Fitting a minibinder to a carboxymuconolactone decarboxylase-like protein

The binder covers a mostly helical surface where leucine and other nonpolar side chains lie among many lysines and arginines. This surface belongs to the target, a carboxymuconolactone decarboxylase-like domain-containing protein from Pseudomonadota. The binder has 67 residues, with three helices and an aspartate-rich loop. All structures and effects on binding described here are computed rather than measured.

Target sequence: MESTSSFLQSVRKARSYGIGEFLEIIGELSQESTRKGLLGRKTKELVTFGIALHKQCERCICIHADDAKKIGASENELEQVRRIALFMRSTPGKDEHLWKSWKRSWQQFVLTKGAIKPRNRELIALGISIIMQHRKHIRLHVRAARSLGHEPGAVVEVMPIALLMDGAPALSQIPSLVKALEKAEAHDQ

Starting binder: VLWLIEDGDVTPRQLLRYARFMFRLDNGDDDDDDDDDGLDIGSPEFQRAFRAYLRKYYGDEFLEYYQ

In silico complex, binder last:
């Protein structure tokens, strides 16, 4: 991995070739996607860190671990995000029994006391689910986060983070996200 | 499970909502493209099955919150 100084010099060189406007846009999205909203900044940084772990971007992992620590995330919280990323990596493919078993193991993990509140563990998993383009995961984690006390708008705030980290593939998952939110609202009645 | 409630991480109502959702996934069609229930949550059959589920995975003490 390049040193931070060498990386930044390369970015300045790339800007000189004429992509500066796009670098500004992505920088603004980076700031806006993690700005405090219905979700606190720490929760948003933990979601971002989880996505970085799933994508295996080493620079992203280092940056977002550091960003999370700067706003008060503990090592225990970062470790729990690593465990979430591992759970998500172990997603079975097509076997119905393995999927049911995965959901049961995940449920047990969510119910176990840990550094991150259960409802926020579901948001981290949702962020990764969007990157995975996995409809059953998106449904599960949206409905679980809503059941565990998150407002619909808070759940939606995961999408800007996914857009930053993955772009158009993440955008393509908005219908699945919206459908899951609508079903959660109908059930809430 | 009960320490989550004691620590304030979840309320009993939130945990019951979560448990009910997970129960329906286990016993219903996992495809959510349309109506996803075949179970009336008010029916005696549903309530009996859900009480057994809570006892098995959440414990007898938590089950009292459902009553």
């Amino acid at each position: 991995m390049e040193s931070t100084s060498s990386f930044l010099q390369s970015v300045r060189k790339a800007r000189s070739y004429g992509i500066g406007e796009f670098l500004e846009i992505i920088g603004e999205l980076s700031q806006e996607s993690t700005r405090k909203g219905l979700l606190g900044r720490k929760t948003k940084e933990l979601v971002t860190f989880g996505i970085a772990l799933h994508k295996q971007c080493e620079r992203c992992i280092c940056i977002h671990a550091d960003d999370a620590k700067k706003i008060g995330a503990s090592e225990n919280e970062l470790e729990q995000v690593r465990r979430i990323a591992l759970f998500m990596r172990s997603t079975p493919g097509k076997d119905e029994h393995l999927w049911k078993s995965w959901k049961r193991s995940w449920q047990q993990f969510v119910l176990t006391k840990g550094a991150i509140k259960p409802r926020n563990r579901e948001l981290i998993a949702l962020g990764i689910s969007i990157i995975m383009q996995h409809r059953k995961h998106i449904r599960l984690h949206v409905r679980a986060a809503r059941s565990l006390g998150h407002e619909p708008g808070a759940v939606v705030e995961v999408m800007p983070i996914a857009l930053l980290m993955d772009g158009a593939p993440a955008l393509s998952q908005i219908p699945s996200l919206v459908k899951a939110l609508e079903k959660a609202e109908a059930h809430d009645q | 499970v009960l320490w989550l409630i004691e620590d304030g991480d979840v309320t009993p109502r939130q945990l019951l909502r979560y448990a009910r959702f997970m129960f329906r996934l286990d016993n219903g069609d996992d495809d959510d493209d349309d109506d996803d229930d075949g179970l009336d949550i008010g029916s005696p059959e549903f309530q009996r099955a859900f009480r057994a589920y809570l006892r098995k995975y959440y414990g007898d003490e938590f089950l009292e919150y459902y009553q």

Each variant is made from the best design so far and compared with it. Target residues are identified as such, and all others belong to the binder.

1. Loop residue D36 has no lasting contact with the target. What does D36I do? Prediction: The predicted effect is neutral, and the starting design stays. I36 finds no steady partner either, which probably explains the result. Elsewhere, D9 gains a salt bridge to target K113, while the acidic loop loses bridges to target R135 and K179.

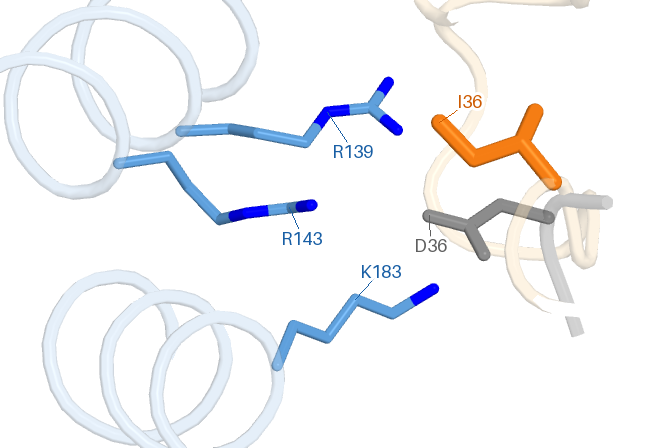
D36I is shown with target R139, R143 and K183, the old side chain in gray, the new one in orange and target residues in blue. The close-ups each come from a single predicted structure, whose polar contacts are dashed; the discussion ignores those that don't recur across predictions.

2. What about D36L, which puts leucine at the same unengaged position? Prediction: Predicted affinity is about the same, so D36 stays. L36 also remains free of the target. Neither of two nonpolar replacements matters much, suggesting that this particular negative charge is dispensable.

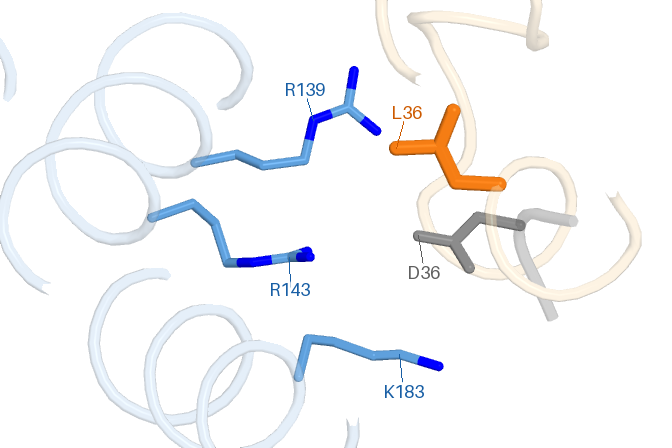
D36L is shown with target R139, R143 and K183.

3. D26, in helix 2, only grazes target K100 and K103. How does D26L fare? Prediction: The variant outperforms the starting design in silico and becomes the best design so far. L26 rests against target K103 and R104 and makes a backbone hydrogen bond to target K100. Its neighbor L25 now contacts target K103 and L140, with a backbone hydrogen bond to that lysine, although some loop salt bridges are lost. Lysine and arginine carry their charges on long hydrocarbon stems, and leucine probably uses that surface better than a short aspartate that formed no salt bridge.

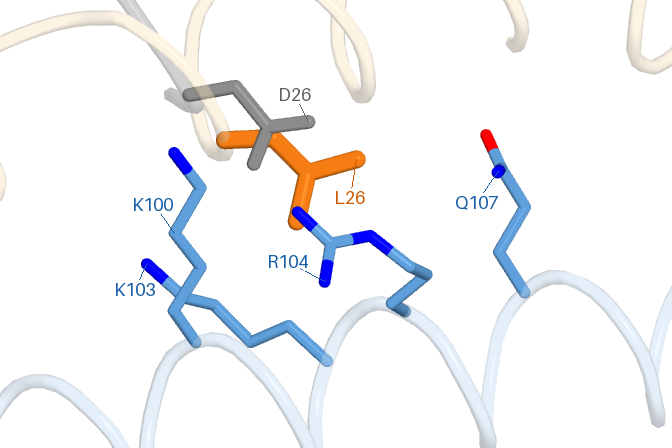
D26L is shown with target K100, K103, R104 and Q107.

4. F21, in helix 2, lies against target L140, R143 and A144. What follows from F21T? Prediction: The two designs perform alike in silico, and F21 is retained. T21 keeps the contact with target R143 and adds a hydrogen bond to target S147. The new polar interaction may offset the loss of the ring's packing.

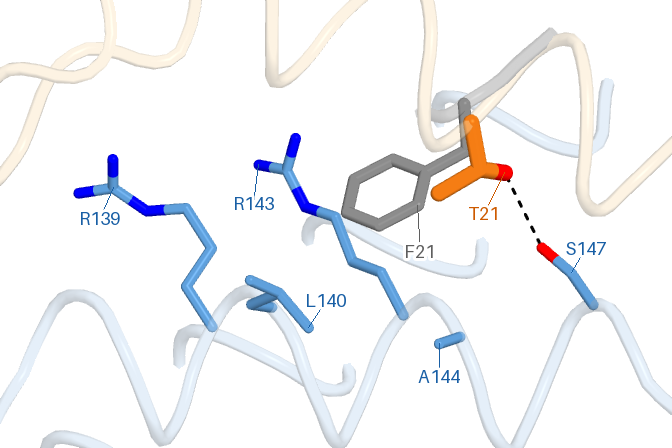
F21T is shown with target L140, R143, A144 and S147.

5. D7 brushes target K113, and loop residue D9 meets target P118 and makes a backbone hydrogen bond to target R119. F21 covers target L140, R143 and A144, while R24 just reaches target H187. What does D7N/D9W/F21L/R24M do? Prediction: Predicted affinity hardly moves, and the set is not kept. W9 spreads along target residues G114 to P118, L21 retains target R143 and A144, and N7 and M24 have no steady partners. Gains and losses may cancel.

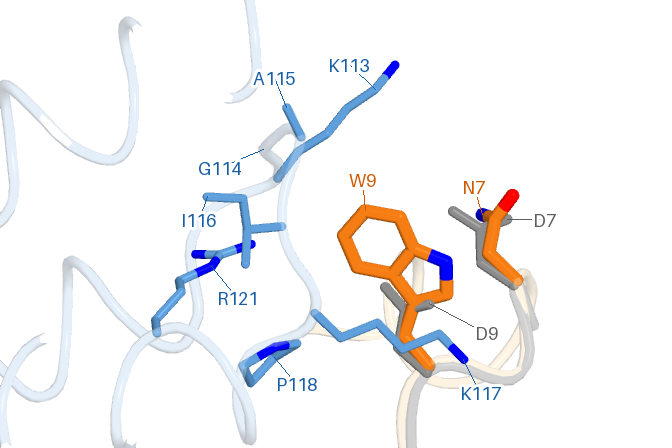
D9W and D7N are shown with target K113 through P118 and R121.

6. V1, at the binder's N-terminus, leans on target L111. What is the effect of V1A? Prediction: There is no appreciable change in silico, so the substitution is not adopted here. A1 loses that contact, and Y57 gains a hydrogen bond to target R104. The terminal valine's packing appears to contribute little.

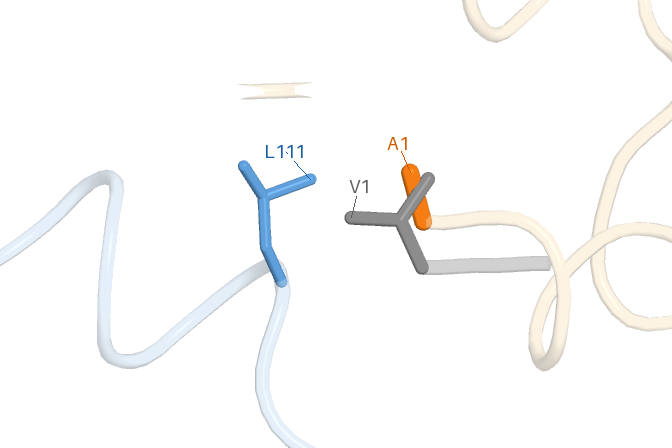
V1A is shown with target L111.

7. G42 sits in a loop with no steady target partner. How does G42D compare? Prediction: The predicted effect is negligible, and glycine stays. D42 does not engage the target either, although W3 picks up a contact with target L111. The added charge is probably too distant to benefit from the basic surface.

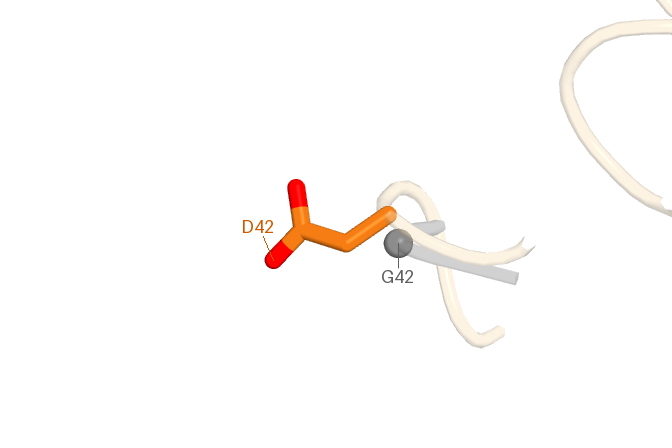
G42D is shown with no target residue close enough to be drawn.

8. L15, in helix 2, makes glancing contact with target L111. What happens with L15F? Prediction: Predicted affinity decreases sharply, and L15 is kept. F15 does settle against target L111, while D9 loses its backbone hydrogen bond to target R119. These changes do not readily explain so large a drop. One possibility is that the bulkier ring disturbs the packing of the binder's own helices.

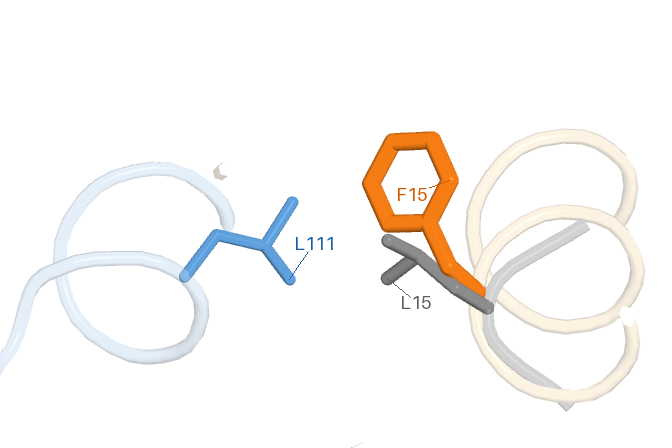
L15F is shown with target L111.

9. W3 contacts target T112 and K113, and D9 engages target P118 and R119. Y18, in helix 2, nestles among target Q107, V110, A144 and L148, while Y53, in helix 3, hydrogen-bonds to target Q107. How does W3E/D9F/Y18W/Y53Q fare? Prediction: It underperforms by a wide margin in silico and is dropped. E3 still touches target K113, F9 lines target A115 to P118, and W18 adds target L111 and S147, but Q53 scarcely reaches target Q107. The lost hydrogen bond or crowding at position 18 could be responsible, though neither is isolated.

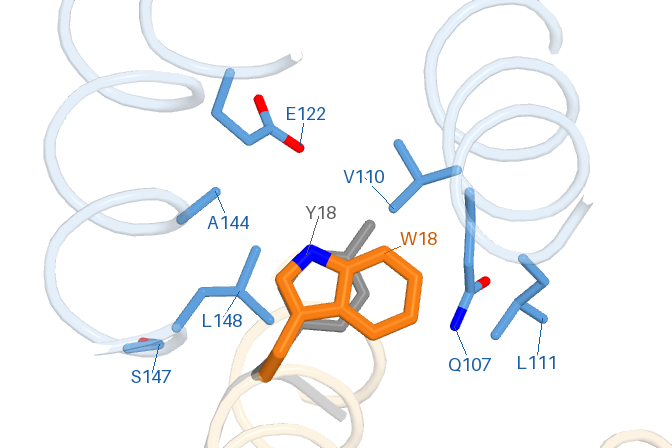
Y18W is shown with target Q107, V110, L111, A144, S147 and L148.

10. V1 touches target L111, and L4, in helix 1, spans target L111 and P118. D9 engages target P118 and R119, while loop residue D33 forms a salt bridge with target R135. What does V1A/L4M/D9E/D33E do? Prediction: The predicted effect is positive, and all four substitutions are carried forward. A1 only skims target L111, M4 rests on target P118, E9 lies against target K117, and E33 makes a backbone hydrogen bond to target K179. W3 gains contact with target L111, and D31 pairs with target K136, though it also nears the like charge of target E96. The longer, flexible side chains may allow a better fit. V1A alone was neutral, which points toward the other three without singling one out.

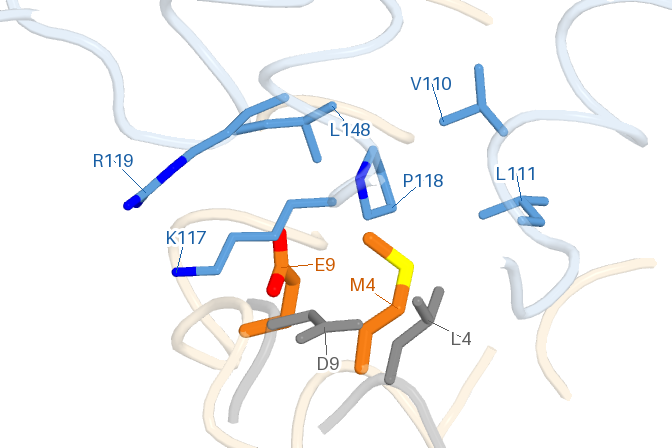
D9E and L4M are shown with target L111, K117, P118 and R119.

11. D7 forms a salt bridge with target K113, V10 touches target L148, L25 lies against target K103 and L140, and Y53 hydrogen-bonds to target Q107. What follows from D7E/V10A/L25F/Y53F? Prediction: Predicted affinity decreases, and the variant is set aside. E7 preserves the bridge and F25 adds target R139, but A10 loses its contact and F53 lacks the hydroxyl needed to bond to target Q107. D30 also loses its bridge to target R139. The missing hydroxyl is a plausible contributor, consistent with variant 9, but the other substitutions could matter too.

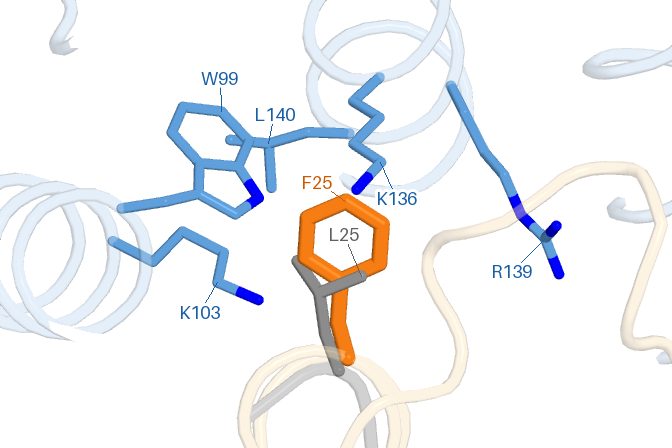
L25F is shown with target W99, K103, K136, R139 and L140.

12. R17, in helix 2, forms a salt bridge with target D188. What does R17H do? Prediction: The variant roughly matches the best design so far in silico, and R17 remains. H17 gives up the bridge and only brushes target S147. The ion pair seems to be worth little, as is common when water competes for the charges.

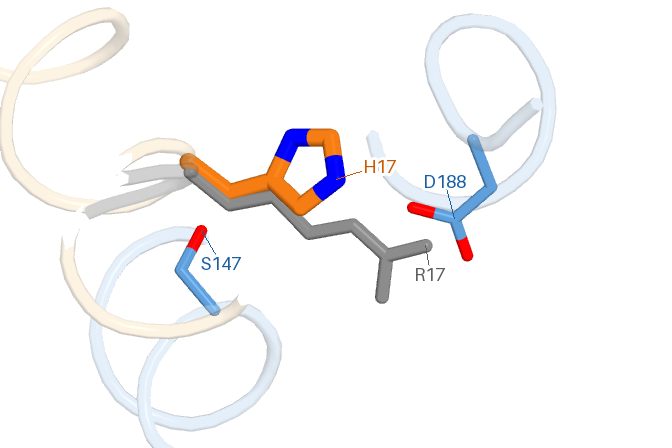
R17H is shown with target S147 and D188.

13. M4 contacts target P118 and E9 contacts target K117, while R24 and N27, in helix 2, graze target H187 and K100, respectively. How does M4Y/E9L/R24H/N27T compare? Prediction: The predicted effect is strongly negative, and none is kept. Y4 shifts to target L111 and L9 to target P118, while H24 skims target R139 and T27 has no steady partner. W3 loses its hydrogen bond to the backbone of target L111 and its contact with target P118, and V10 leaves target L148. Disruption around helix 1 may explain the result.

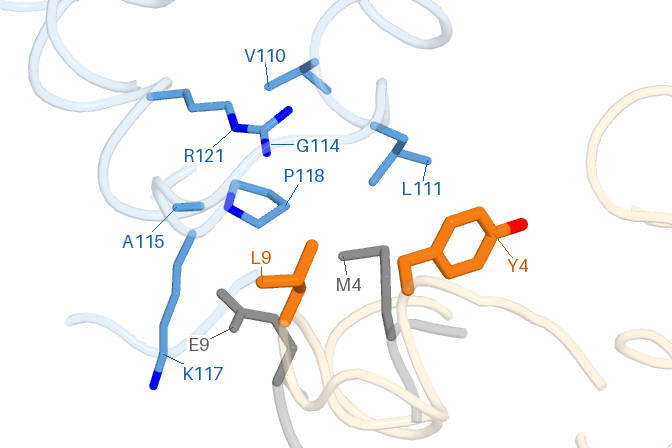
E9L and M4Y are shown with target V110, L111, K117 and P118.

14. Q14 lightly touches target S147 to G149, and Y18 sits against target V110, A144 and L148. L26 engages target K100, K103 and R104, while D31 pairs with target K136 near target E96. What happens with Q14G/Y18W/L26E/D31R? Prediction: Predicted affinity decreases greatly, and the variant is discarded. The binder cannot be placed reliably, so its new contacts are unknown. Glycine may weaken helix 2, W18 may crowd its site, E26 replaces a favorable leucine, and R31 may be repelled by the basic surface. Their contributions cannot be separated.

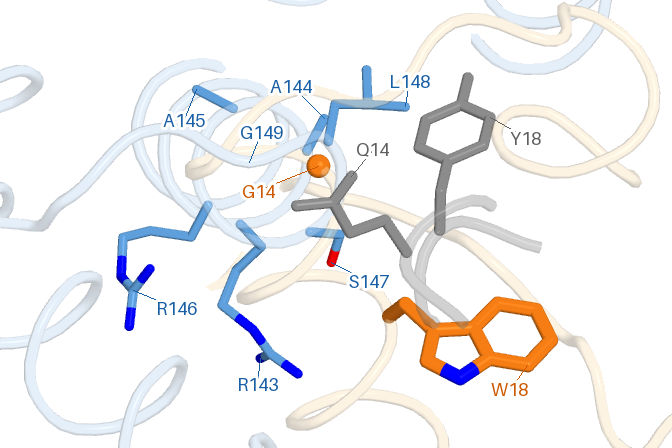
Y18W and Q14G are shown with target R143 through G149, with the variant superimposed on the earlier design's pose.

15. R17 pairs with target D188, F21 covers target L140 and R143, E33 makes a backbone hydrogen bond to target K179, and Y53 hydrogen-bonds to target Q107. What does R17P/F21D/E33R/Y53Q do? Prediction: The variant underperforms severely in silico and is not adopted. P17, R33 and Q53 make only marginal contacts. D21 touches target R143 and bonds to target S147, as T21 did, but puts a negative charge near target D188. That repulsion, a proline within helix 2 and the lost bond to target Q107 are all possible causes.

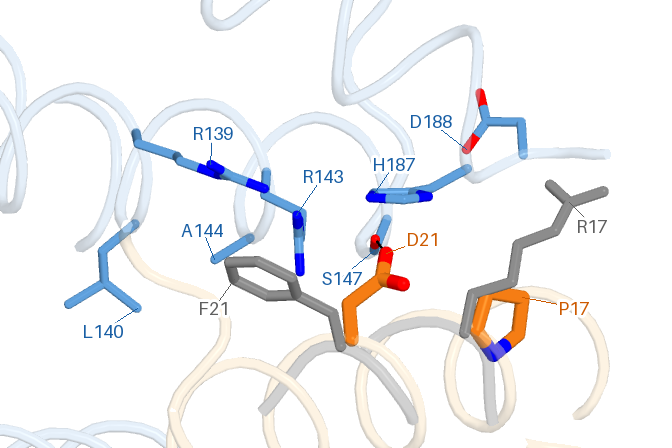
F21D and R17P are shown with target L140, R143, S147 and D188.

The best design overall is variant 10, which carries V1A/L4M/D9E/D26L/D33E relative to the start. It outperforms the starting design in silico, and its interface is predicted with confidence.

Final binder: ALWMIEDGEVTPRQLLRYARFMFRLLNGDDDDEDDDDGLDIGSPEFQRAFRAYLRKYYGDEFLEYYQ

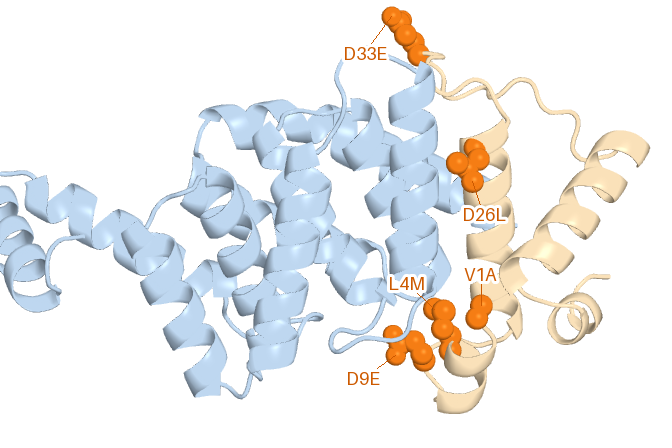
The final complex is shown with the target in pale blue, the binder in pale orange and the side chains that differ from the start as orange spheres.

The predictions favor a largely nonpolar face on helix 2, with Y18 against target V110, A144 and L148, M22 against target Q107, and L25 and L26 along target L140, K103 and R104. Leucine at 26 is the only substitution that helps when tested alone, while position 21 tolerates threonine as well as phenylalanine. The favored design also sets W3 and M4 against target P118, keeps Y53 hydrogen-bonded to target Q107, and presents the acidic D30, D31 and D35 to target K103, R135, K136 and R139.

The predictions disfavor phenylalanine at 15 and show no gain from the changes tried at the unengaged positions 36 and 42. Less certainly, because these substitutions appear only in combinations, they argue against replacing Y53, enlarging residues 4 or 18, putting glycine or proline in helix 2, and adding arginine to the acidic loop.